Mutating a minibinder against a DUF1795 domain-containing protein

The target is a DUF1795 domain-containing protein from Betaproteobacteria.

Target sequence: MSIKQLNATYIPQEDRVLFRLTTHPSDEYRLWLSRARVAELLSQGEQAAIVKLQAEHPPQQAKAIAEFKQQVVQQTTPFTQFEPASRFPLGNEPILVHALRFEQQDQQQTLHLVLAGQKTLSLKLNDDLLAKLRLLLETMVDKANWGLAPKSGASPVPAPAPGGSSKHADRPDADEADPASPGGSKRLLH

Starting binder sequence: NEELEEEEEMVEEMMEAILKIFLKFMKKSGPKYAKAIKKVYLKYAKKFKKEMKKVRKERRRRQ

Every structure and every effect on binding described here comes from computation, not experiment.

In the presence of Y44F+K46R, predicted binding appears enhanced over the starting design. Y44, on the binder's second helix, lies against target F68 and Q71 and hydrogen bonds to Q71. Phenylalanine gives up that bond but keeps the packing and also reaches target E67, suggesting that the ring matters more than the hydroxyl. Position 46 makes no lasting contact as either residue. As the binder resettles, its F25 meets target F68 and its K28 loses a salt bridge to target D128. Neither mutation can be credited alone, and both enter the baseline.

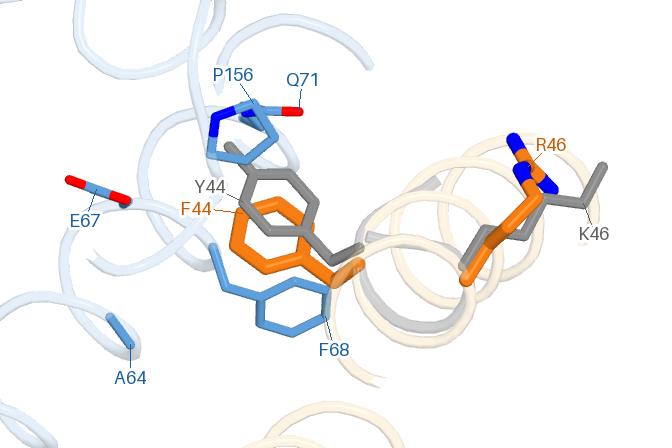
Y44F+K46R near target E67, F68 and Q71, with old side chains in gray, new ones in orange and target residues in blue. Here and below, any dashes link polar atoms that lie close in one sampled model; the discussion ignores those that don't recur across predictions.

F25H+Y33L probably gives a much worse binder than this baseline. F25, on the binder's first helix, rests on target F68, K69 and V72, whereas the more polar histidine finds no stable partner. In the binder's loop, leucine touches target T76 just as Y33 does, though the binding position shifts. Either the lost packing or the missing tyrosine could be responsible, and the pair is dropped.

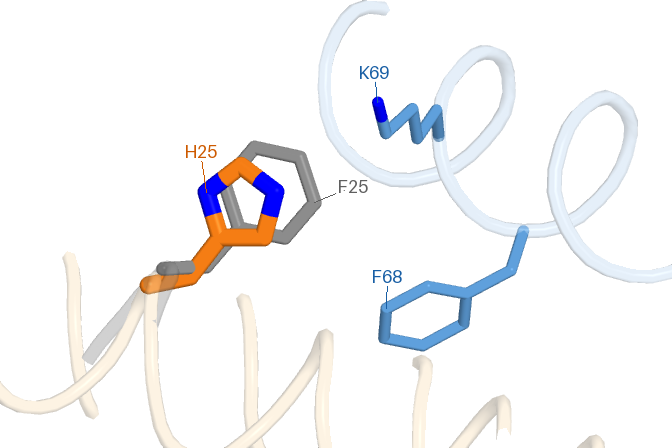
F25H beside target F68 and K69.

Against the target, V40F+R61Y makes for a far weaker predicted binder, with no reliable bound arrangement. Binder V40, on the second helix, nestles among target F68, Q71 and V72, while binder R61 has no regular contact. A phenyl ring may be too large for the valine's space, although R61Y cannot be cleared. The baseline stands.

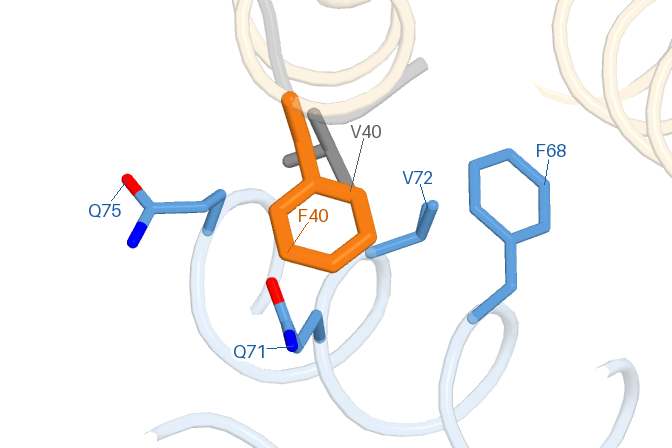
V40F among target F68, Q71, V72 and Q75.

With F48Y+E51V, modelled binding appears essentially unaffected. Both sites are on the binder's second helix, where residue 48 only grazes target A64 with either ring and residue 51 stays unengaged. Elsewhere, binder M10 gains packing on target Q61 and binder I18 loses it on target I65. The pair is not kept.

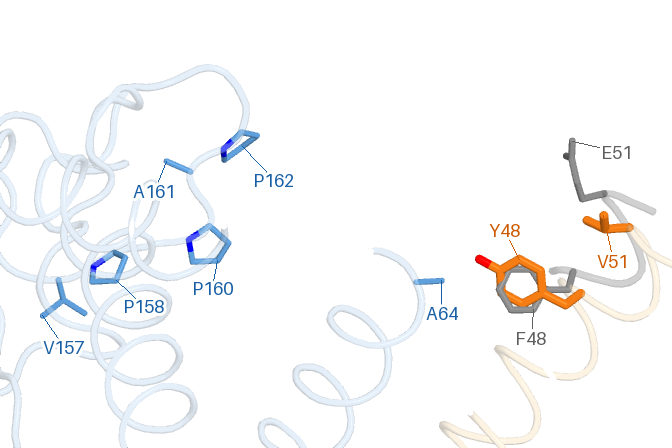
F48Y+E51V near target A64, V157 and P158.

Y33N+I37T is probably a much poorer binder. Asparagine preserves the loop's contact with target T76. On the binder's second helix, I37 spans target V72 and T76, but threonine reaches only V72, and binder A36 now meets target Q75. Smaller, more polar side chains plausibly cover this patch less well, and the baseline is retained.

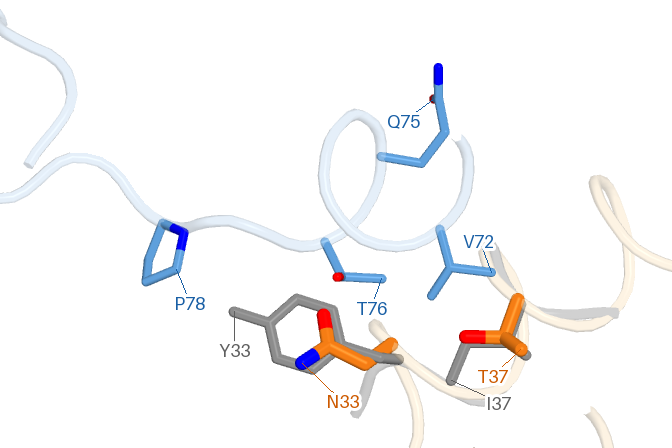
Y33N+I37T near target V72, Q75 and T76.

Y33S+I37H makes for a far worse predicted binder, one that cannot be placed on the target with confidence. Serine removes the ring that lies on target T76, and histidine puts a polar ring where isoleucine fits against target V72 and T76. The pair is discarded. All three replacements of Y33 accompany large setbacks, which suggests that the tyrosine matters, though it is never changed alone.

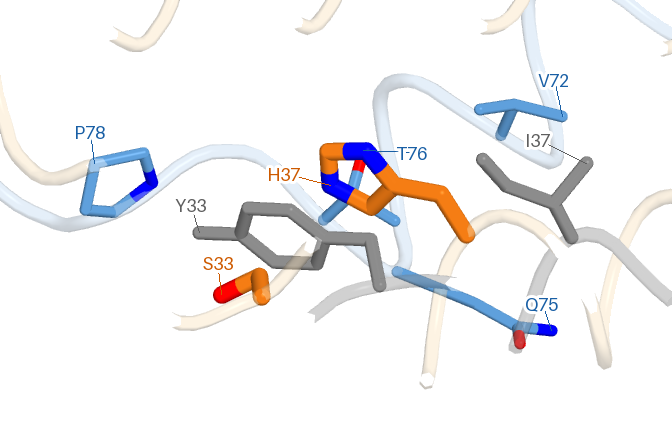
Y33S+I37H near target V72, T76 and P78.

In the presence of I21T+F25E, computed binding appears enhanced. On the binder's first helix, threonine, branched like isoleucine but smaller, keeps the contacts with target I65, F68 and K69. Glutamate retains only target V72 from the phenylalanine's partners. The binder shifts, and its K28 recovers the salt bridge to target D128. The acid might suit the nearby positive charge of target K69, but no such bond is seen, and the contacts do not fully explain the gain. A ring at 25 is evidently dispensable here, which casts more suspicion on Y33L in the earlier pair. Both mutations join the baseline.

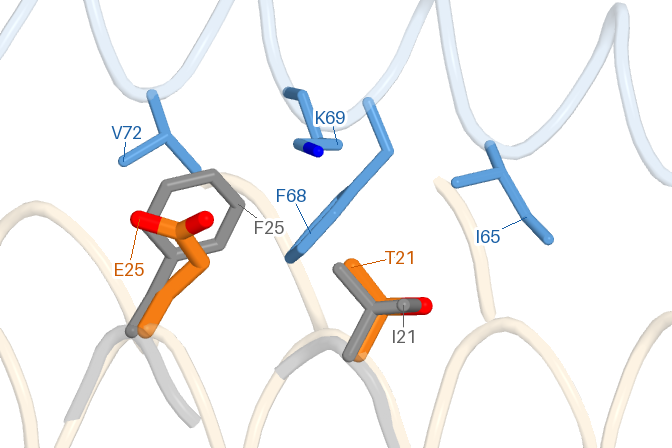
I21T+F25E facing target I65, F68, K69 and V72.

K53R+K54A is probably neutral for binding. Both positions lie late in the binder's second helix and have no persistent target contact before or after. The binder moves, but the charge removed at 54 seems to matter little, and the baseline stays.

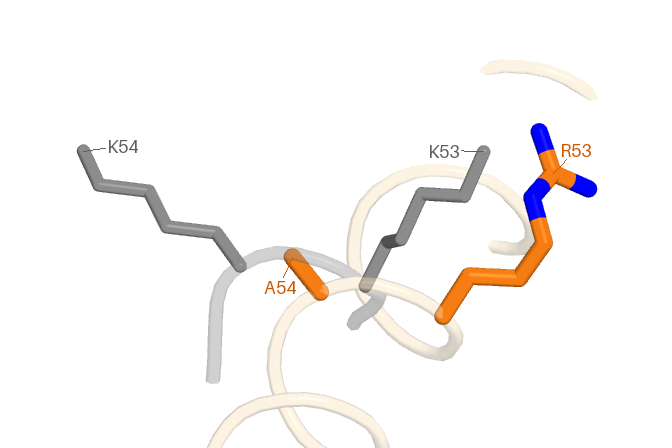
K53R+K54A, with no target residue close enough to show.

K49E+K50R makes for a binder of about the same predicted strength. The charge reversal at 49, on the second helix, occurs where neither side chain engages the target. Binder K50 brushes P182 in a target loop, and arginine gives up that touch as the binder shifts. Neither mutation is adopted.

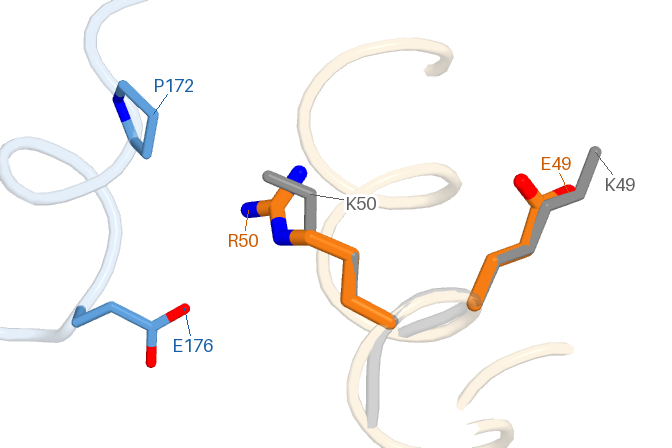
K49E+K50R near target P172 and E176.

With A17Y+K39R, predicted binding appears sharply diminished. A17, on the binder's first helix, sits against target I65. Tyrosine keeps that contact and reaches target H57, but the binder is displaced: its M10 leaves target Q60, and its I18 leaves target A64 and I65. On the second helix, arginine at the previously unengaged position 39 merely skims target Q75. The likelier culprit is the bulky ring, which may wedge the first helix away. The pair is set aside.

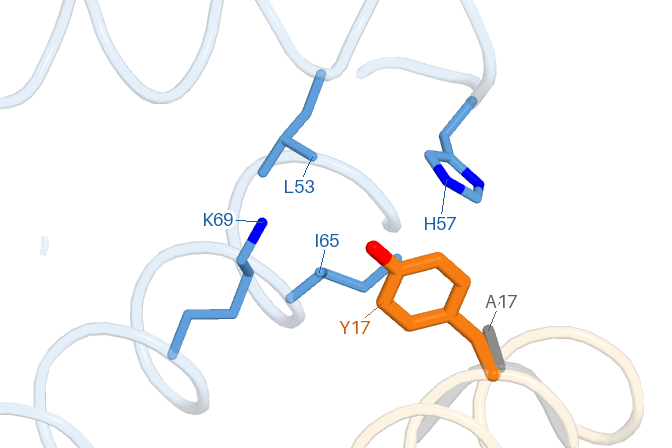
A17Y near target L53, H57, I65 and K69.

K50R+E51Q probably leaves binding much as it is. The binder shifts and again loses the faint touch between its residue 50 and target P182, while neutralizing residue 51 creates no contact. This part of the second helix seems tolerant, and the baseline is unchanged.

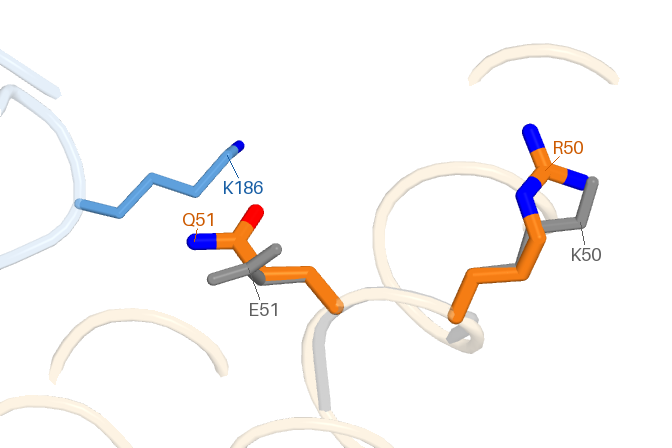
K50R+E51Q near target K186.

Against the target, K50R+K53R makes for a roughly unchanged binder in the prediction. Both swaps preserve positive charge on the second helix. The binder resettles without the light contact to target P182, and neither arginine finds a steady partner. They are not carried forward.

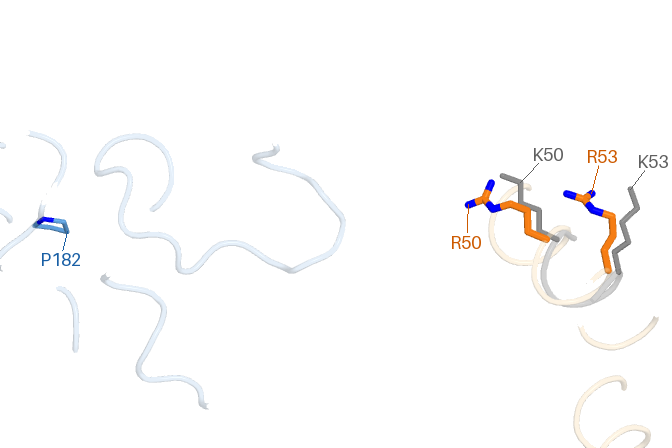
K50R+K53R near target P182.

In the presence of T21K+R46V, modelled binding appears greatly diminished, and no dependable complex emerges. Binder T21 is tucked against target I65, F68 and K69. A lysine there would bring a long, positive side chain into a largely hydrophobic site beside another lysine. That is the more plausible cause, since binder R46 does not engage the target, but valine could also weaken the second helix. The baseline holds.

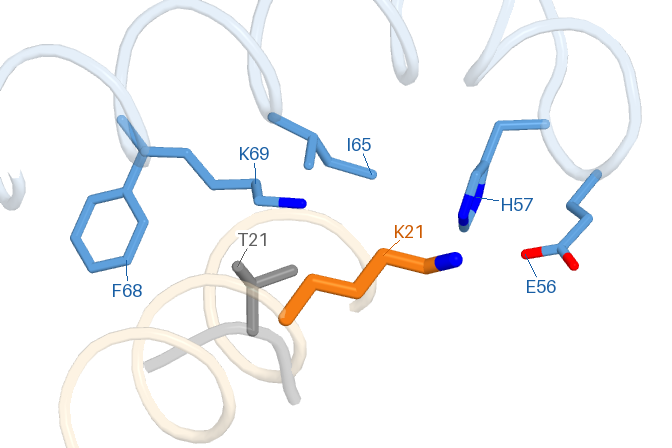
T21K near target I65, F68 and K69.

K28A+K50R is probably a neutral change for binding. Alanine on the binder's first helix removes the salt bridge to target D128, the touch on target P182 disappears again, and the binder shifts. K50R also appears in other neutral variants, so the salt bridge seems to contribute little and is unlikely to explain the gain from I21T+F25E. The pair is left out.

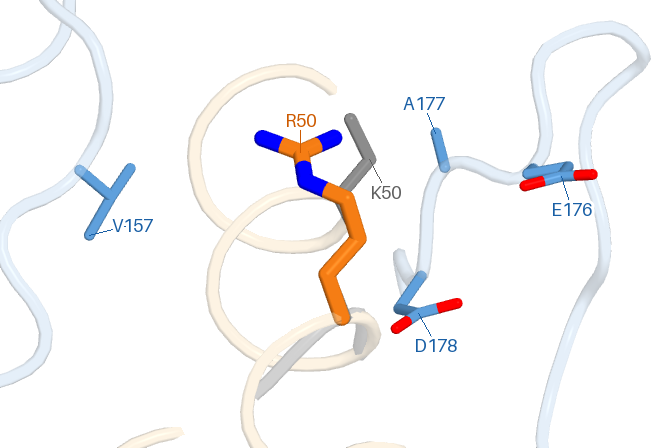
K50R near target V157, E176, A177 and D178.

K39A+K47E makes for a binder with about the same expected affinity. On the second helix, position 39 is unengaged either way. Binder K47 only just reaches target E67, whereas glutamate lies against target P156 and V157. With the binder repositioned, its M14 also meets target P158 and its F44 meets target P156. These additions bring no clear benefit, perhaps because this proline-rich stretch is flexible, and the mutations are not kept.

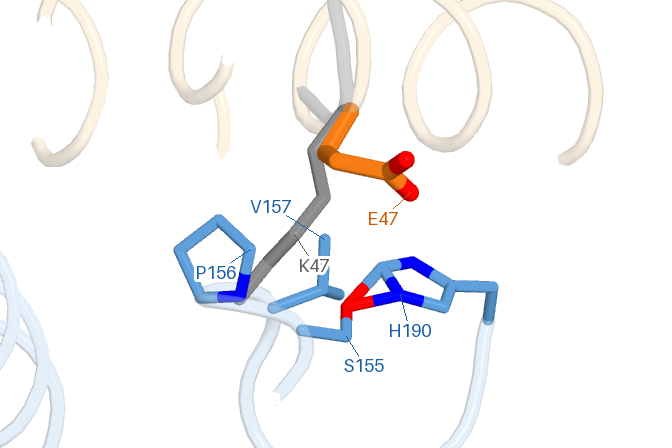
K39A+K47E, showing binder residue 47 near target S155, P156 and V157.

The best design overall carries I21T+F25E+Y44F+K46R. It is predicted to bind far better than the starting design, with a confidently modelled interface.

Final binder sequence: NEELEEEEEMVEEMMEAILKTFLKEMKKSGPKYAKAIKKVYLKFARKFKKEMKKVRKERRRRQ

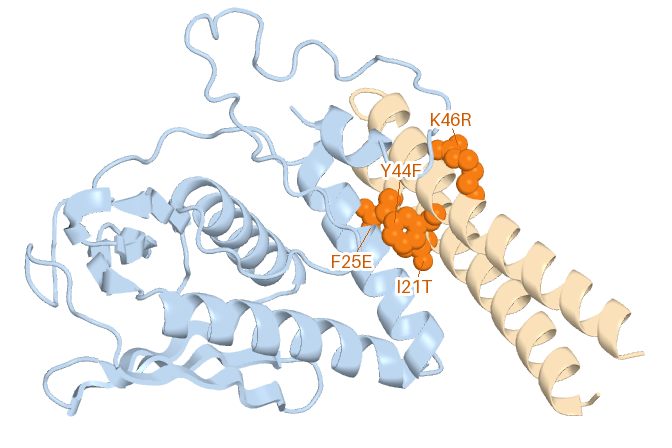
The final complex, with the target in pale blue, the binder in pale orange and the mutated side chains as orange spheres.

The predictions favor a binder that fits closely along the target's helical surface from Q60 to T76, centered on F68. On the binder's first helix, M10 and M14 cover target Q60, with M14 also on Q61, while the hydrophobic I18 and F22 meet target F68. Binder position 17 appears to need a small residue against target I65, position 21 a compact branched one such as threonine, and position 25 accepts glutamate alongside T21.

In the binder's loop and second helix, the predictions favor tyrosine at 33 and isoleucine at 37 over target T76, a small hydrophobe at 40, and aromatic rings at 41 and 44 against target F68. Binder K43 supplies a hydrogen bond to target Q71. Since all mutations come in pairs, single-position preferences remain inferences, but they argue against bulk at 17 or 40, lysine at 21, polar residues at 37 and replacing Y33. The K28 salt bridge and the substitutions tried at binder positions 47 to 54 make little difference to predicted binding.